The target is a PEBP-like protein from the rotifer Adineta ricciae, possibly a single domain of it.

Target sequence: MTNTSDEQISPDVAYLLQEYNDKEENVTSMTITYGDKRVVREIPLDQHKTHAHPTVEINAESTDGYYTLILIDADAPHQSNPVNGPYLHWVIANFQGATIVDAHTLCTYQAPKVGSDDQHRLIFLLYQSKDPISASPIIEQEKRRQFPLKQFVEENKLTLLAATACTIDGTVEK

Its binding site spans a helical stretch from A14 to D22, strand residues including Q119, R121 and D169, and loops around E42, Q79 and D117. The binder is a nanobody, numbered sequentially along its chain.

Starting nanobody: DVQLQESGGGLVQAGGSLRLSCAASGSISRIWFMGWWRQAPGKEREFVARIITEEYIKLADSVKGRFTISIDSAENTLALQMNRLKPEDTAVYYCFALGFGRYWGQGTQVTVSS

The predicted pose of the binder on its target:
């Protein structure tokens, strides 16, 4: 065929990357922090820093509506052959404040697993809706791989507000 | 789209050095990072090195201390300086870039003889 692109992996990976591209530079709307490490494209994180979910801070000047935060790995299970992407690691929804204290969990946080000689793109997407979205049933483990992000966004009438991302360097032995 | 062109491969005696280059062109502003992978005959492609910035470099354990990766941001040119080469470094070396997509160069052969 021709030079490769993420378009040949799945439509939902292509959608994920377009969403990220559209909002990458809106850094004032959302800050994601693992321990003392802020998530930014220029600074890679070692996988061991991501054992527990990060701290999320939303700009307090945000408008009406309800937030949904989605965490996705674009390159699971291997950057060279990312057949499980987009892989869903976390979804919290229906929060309105500057923090996630009141959020409903739709998909429990699952730490990224990245091989020691591999690097994955880890992407956070912040959406807003006019009304709360359904928080039941919780998204189960088997639904995480090849997550139908576009369909999820459309069905829940979500509008993208912000995105941030980083590279995760793998530490998983063999 | 991004286009990657490698150069600098060749035949070298064990203990010698080579410098590989990779020129990036096209939609380069959307690249997150660049790097090198290699593939020996009959083996799977393996990671060699990646650079995001001069402060954030990762090298495979097998090449640490021998290889250096750098980028000339003004020329959008990635380099791999390979010193103290060994026969097991013999492979096709691929430049890659990750960003909006996954982009591979066409490869350059490095052959290390004893």
């Amino acid at each position: 065929m021709t030079n490769t692109s993420d378009e040949q992996i799945s439509p939902d990976v292509a959608y994920l990357l377009q969403e990220y591209n559209d909002k990458e530079e809106n850094v004032t709307s959302m800050t994601i922090t693992y321990g003392d490490k802020r998530v930014v494209r220029e600074i890679p994180l070692d996988q061991h820093k991501t054992h527990a979910h990060p701290t999320v801070e939303i700009n307090a000047e945000s408008t009406d509506g309800y937030y949904t935060l989605i965490l996705i790995d674009a390159d699971a299970p291997h950057q060279s052959n990312p057949v499980n992407g987009p892989y869903l690691h976390w979804v919290i929804a229906n929060f309105q404040g500057a923090t996630i204290v009141d959020a409903h969990t739709l998909c429990t946080y699952q730490a990224p697993k990245v091989g020691s000689d591999d690097q994955h793109r880890l992407i956070f997407l912040l959406y807003q809706s006019k009304d709360p979205i359904s928080a039941s049933p919780i998204i189960e483990q088997e639904k995480r791989r090849q997550f139908p992000l576009k369909q999820f966004v459309e069905e829940n009438k979500l509008t993208l507000l912000a995105a941030t991302a980083c590279t995760i360097d793998g530490t998983v032995e063999k | 789209d991004v286009q990657l062109q490698e150069s600098g491969g060749g035949l070298v005696q064990a203990g010698g050095s080579l410098r590989l280059s990779c020129a990036a062109s096209g939609s380069i502003s959307r690249i997150w990072f660049m790097g090198w992978w290699r593939q020996a005959p009959g083996k799977e492609r393996e990671f060699v090195a990646r650079i995001i910035t001069e402060e954030y470099i990762k090298l495979a354990d097998s090449v640490k201390g021998r290889f250096t990766i750098s980028i000339d941001s003004a020329e959008n040119t990635l380099a791999l300086q390979m010193n103290r080469l060994k026969p097991e470094d013999t492979a096709v070396y691929y430049c890659f870039a990750l960003g909006f997509g996954r982009y591979w160069g066409q490869g350059t052969q490095v052959t290390v003889s004893s």

Every structure and binding outcome here is computed, not measured. Each variant is compared with the template, the best design so far.

What is the verdict on I52T with L98I?

Prediction: Beneficial. In CDR2, the smaller, polar T52 keeps contact with target P44 and releases target E42, which binder E54 now touches. In CDR3, I98 meets target Q79 and R121 as leucine did. Either mutation could be responsible, and both enter the template.

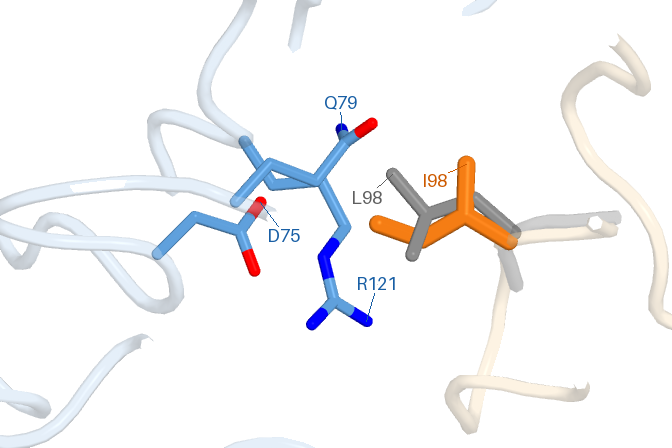
L98I beside target D75, Q79 and R121, with the old side chain gray, the new one orange and target residues blue. In every panel, a dashed line is a polar contact in that particular model; some don't hold up in repeat predictions, and the text doesn't count them.

Does I31F with G99D make a stronger binder, a weaker one, or no change?

Prediction: A weaker binder. CDR1 position 31 has no steady target contact with either side chain, and D99 keeps glycine's backbone hydrogen bond to target R121. Binder K58 switches a backbone partner from target G170 to D118, but nothing clearly explains the loss.

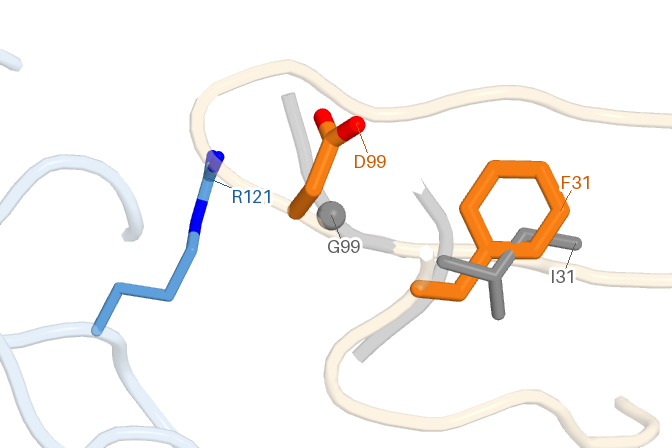
G99D and I31F, with target R121.

If we introduce F33S and E54A, does binding go down?

Prediction: No, it goes up. F33 in CDR1 lay against target Q79, Q119 and T167; serine only grazes Q119. A54 still touches target E42, plausibly with less repulsion now that its own negative charge is gone. Binder R50 gains a hydrogen bond to target Q119, and T52 gains one to the target's E42 backbone. Both mutations are carried forward.

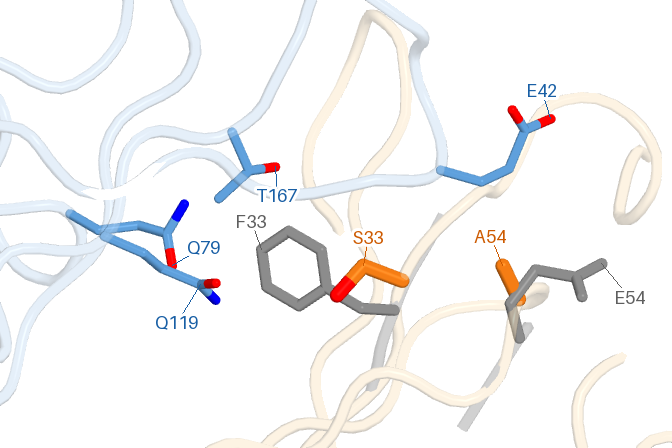
F33S and E54A, with target E42, Q79, Q119 and T167.

Is S33G with R50G deleterious to binding?

Prediction: Yes, severely. Neither glycine holds a steady contact. R50 in CDR2 had a salt bridge to target D169, a hydrogen bond to Q119 and packing against P44. The pose shifts, and binder K58 loses its bond to target S116. Removing arginine is the likelier cause, since serine touched so little.

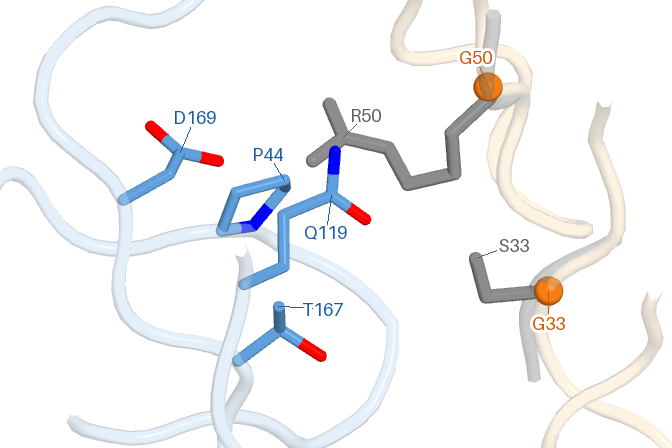
R50G and S33G, with target P44, Q119, T167 and D169.

How do we judge E55G with G99D?

Prediction: Neutral, so the template stays. CDR2 position 55 has no steady contact before or after. D99 only brushes target R121, losing the backbone hydrogen bond, while binder F100 picks up target A165, which may compensate.

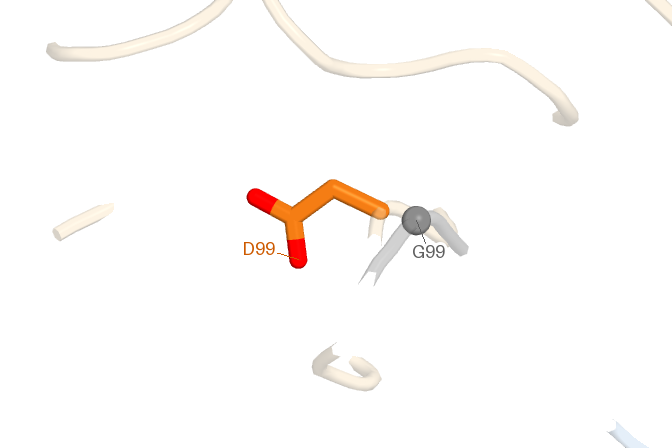
G99D, with no target residue close enough to draw.

Where does I57T with G99D belong: stronger, weaker or unchanged?

Prediction: Unchanged. Neither residue at CDR2 position 57 engages the target, and D99 again just grazes target R121. Aspartate therefore seems tolerated at 99. That casts suspicion on I31F for the earlier loss, although the template was different then.

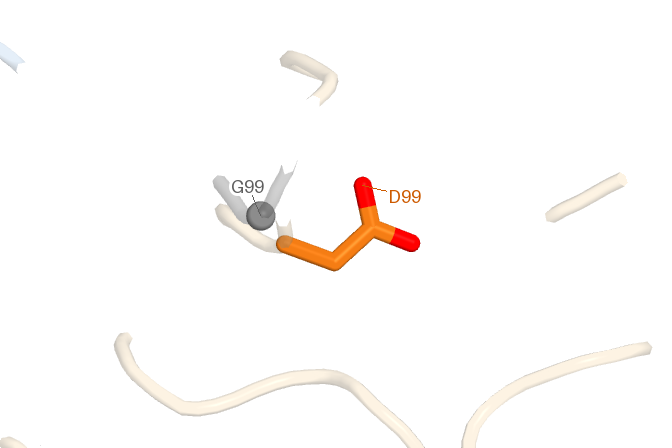
G99D, with no target residue within drawing range.

So if we make Y56P and F96W, does binding drop?

Prediction: Yes, sharply, and no reliable pose emerges. Y56 in CDR2 rested on target I43 and P44, while F96 in CDR3 skimmed target Q79 and Q119. Proline might distort its loop, or tryptophan might crowd the interface, but there are no trustworthy new contacts to tell us.

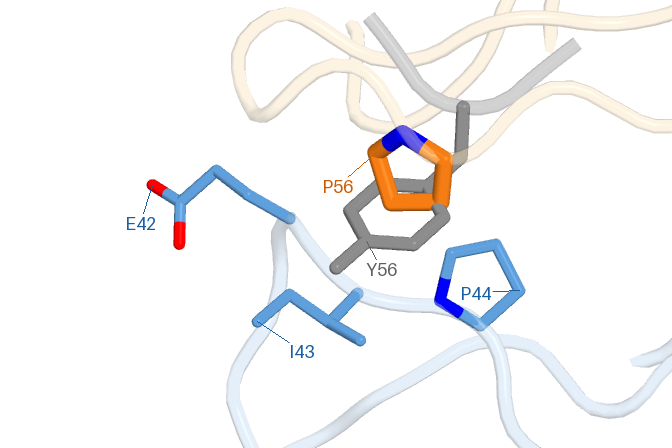
Y56P, with target E42, I43 and P44.

Is R30T with F100Y harmful to binding?

Prediction: Yes, harmful. Threonine in CDR1 gives up R30's salt bridge to target D22. F100 in CDR3 lay against target L17, N21 and R41, with a backbone hydrogen bond to R121. Tyrosine keeps L17 and hydrogen-bonds to R41 but loses the rest. Either mutation could account for the decline.

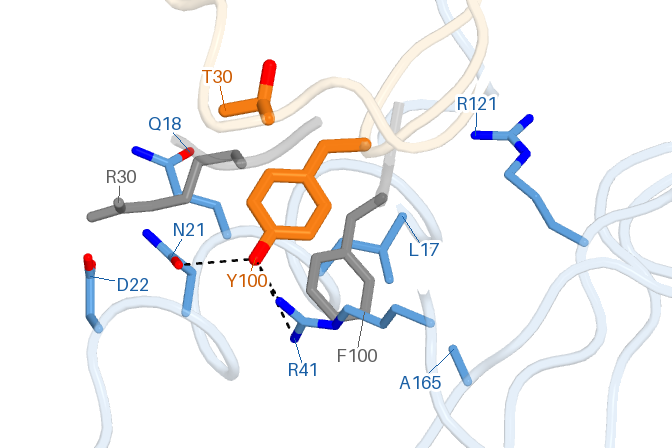
F100Y and R30T, with target L17, N21, D22, R41 and R121.

What is the verdict on T53N with G101D?

Prediction: Neutral. CDR2 position 53 makes only glancing contact with target E42 either way. In CDR3, D101 trades glycine's backbone hydrogen bond to target R121 for contact with L17, suggesting that this bond is replaceable.

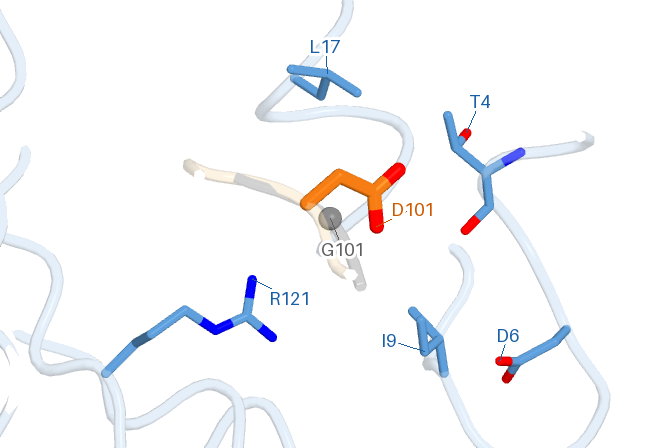
G101D, with target D6, I9, L17 and R121.

Stronger, weaker or no change for F96Y with F100Y?

Prediction: Much weaker. Y96 presses on target Q79. Y100 keeps the backbone bond to target R121 and hydrogen-bonds to R41, but leaves L17 and N21 for Y20. Binder R50 also loses its hydrogen bond to target Q119. Both variants containing Y100 fare poorly, hinting that the added hydroxyl displaces the ring, though neither isolates it.

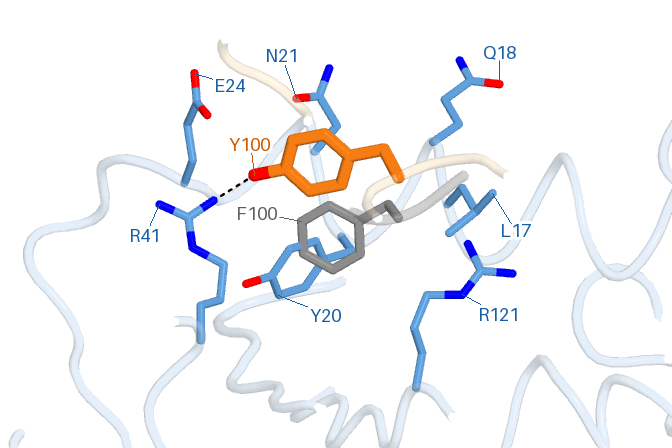
F100Y, with target L17, Y20, N21, R41 and R121.

If we introduce G101A and Y103R, does binding fall?

Prediction: No, it holds steady. Like aspartate, A101 exchanges the bond to target R121 for contact with L17. CDR3 position 103 has no steady target contact, which may be why a new positive charge there matters little.

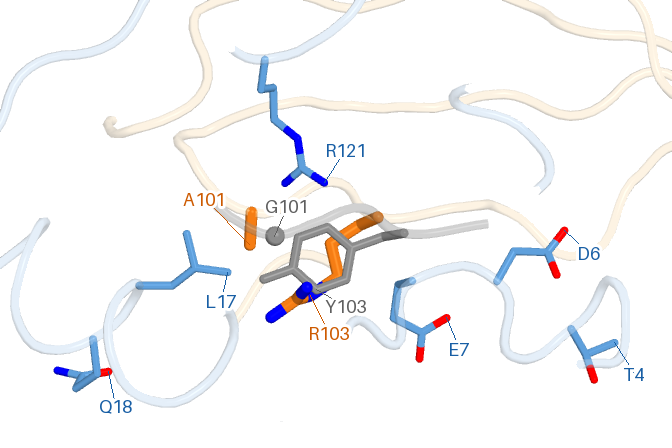
G101A and Y103R, with target L17, Q18 and R121.

Is Y56R with G101T deleterious?

Prediction: No, it is neutral. R56 lies against target I43 and P44 as tyrosine did, its long aliphatic stem presumably standing in for the ring. T101 loses the backbone bond and only brushes target A14 and R121.

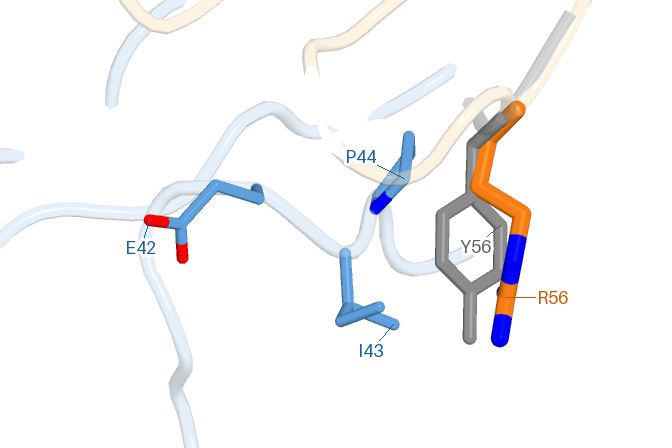
Y56R, with target E42, I43 and P44.

And the verdict on K58T with G101P?

Prediction: Strongly detrimental. K58 in CDR2 hydrogen-bonded to the target's S116 backbone and touched D117; the shorter, uncharged threonine bonds to D169 instead. P101 leaves target R121 for S5, and the pose shifts. Other replacements at 101 also lost that bond without penalty, so lysine's removal or proline's rigidity is the more plausible cause.

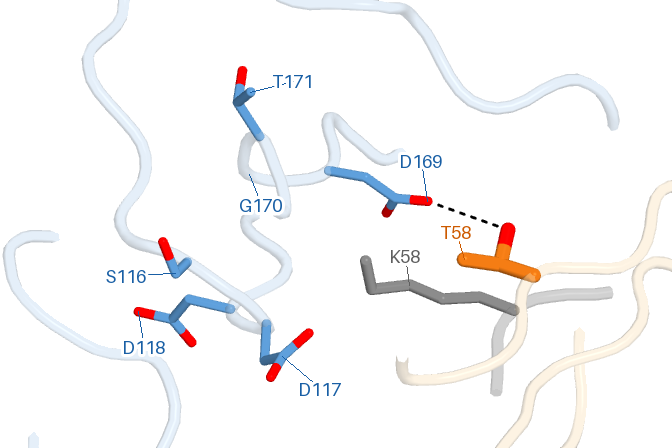
K58T, with target S116, D117, D118 and D169.

Which bin takes S33F with I98L: stronger, weaker or unchanged?

Prediction: Weaker. Both mutations restore starting residues. F33 rests on target Q79 and Q119, and L98 adds Q79 to its contact with R121. More contact is not necessarily better: hydrophobic bulk may suit these polar glutamines poorly. At least one of S33 and I98 appears to help.

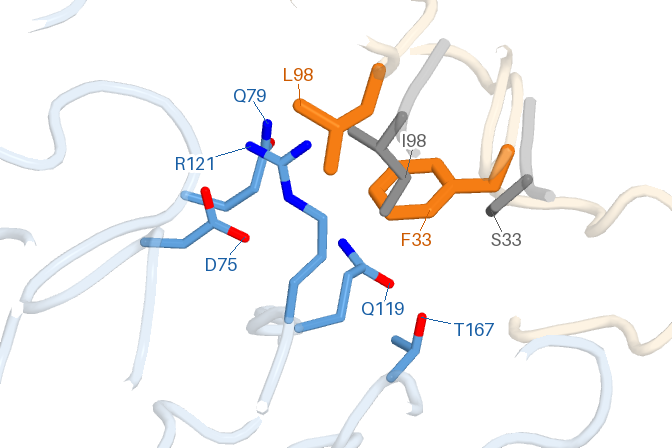
I98L and S33F, with target Q79, Q119 and R121.

If we make T53L and Y56F, does binding go down?

Prediction: Yes, steeply. L53 loses threonine's faint touch on target E42, while F56 still lies against target I43 and P44. These contacts do not explain so large a drop. Both mutations remove polarity from CDR2, whereas the tolerated N53 and R56 retained it, so that loop may prefer polar groups at these positions.

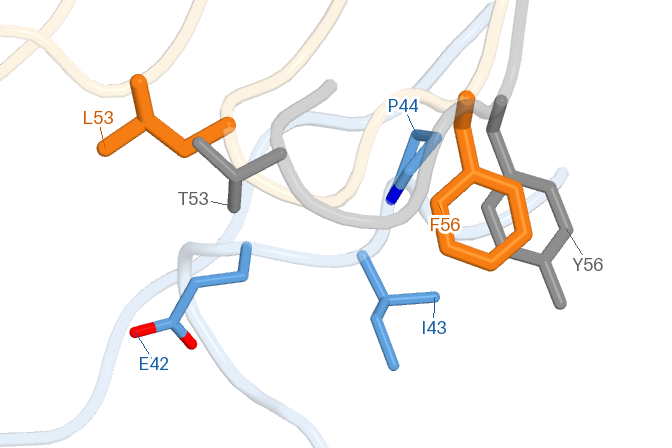
Y56F and T53L, with target E42, I43 and P44.

Is A54R with G99F deleterious to binding?

Prediction: Yes, severely. R54 forms a salt bridge with target E42 and touches I43, and F99 keeps the backbone bond to target R121. Yet the pose shifts. Added bulk at either position may unsettle the fit by more than a salt bridge can repay.

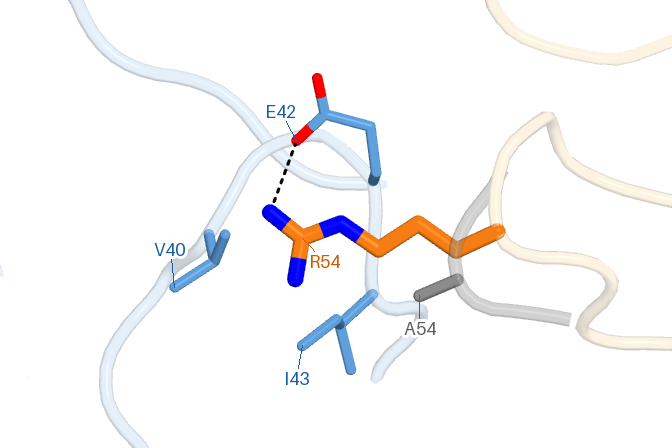
A54R, with target V40, E42 and I43.

The best design overall is the template carrying F33S, I52T, E54A and L98I. It is predicted to bind far better than the starting nanobody, with moderate confidence in the modelled interface.

Final nanobody: DVQLQESGGGLVQAGGSLRLSCAASGSISRIWSMGWWRQAPGKEREFVARITTAEYIKLADSVKGRFTISIDSAENTLALQMNRLKPEDTAVYYCFAIGFGRYWGQGTQVTVSS

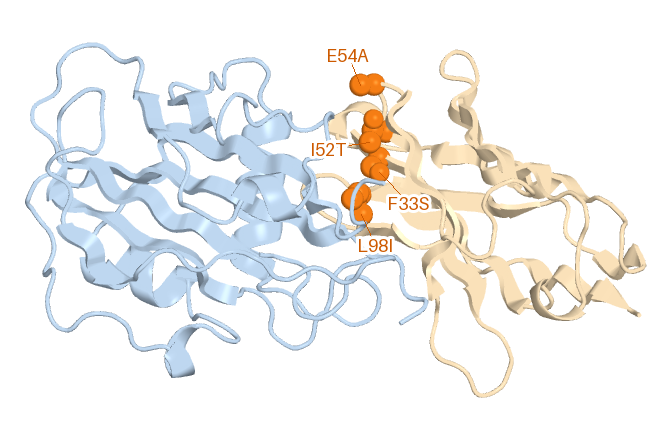
The final complex, with the target pale blue, the binder pale orange and side chains that differ from the start as orange spheres.

What does this target want from a binder? The predictions favor long, positive side chains facing its acidic patches: binder R50 at target D169, K58 beside S116 and D117, and R30 at D22. They favor aromatic packing from binder W32 against target R41, R121 and A165, and from F100 against L17, N21 and R41. The CDR3 backbone hydrogen-bonds to target R121, with binder I98 packed alongside. Small residues are preferred at binder positions 33, 52 and 54, near target Q119, P44 and E42, while tyrosine or arginine at 56 can cover target I43 and P44.

Binder positions 55, 57 and 103 appear permissive, and 101 accepts alanine, threonine or aspartate. Because the mutations came in pairs, the cautions are inferences: avoid shortening binder R50 or K58, proline at 56 or 101, tyrosine at 100, extra bulk at 31, 33, 54 or 96, phenylalanine at 99, and making 53 and 56 both hydrophobic.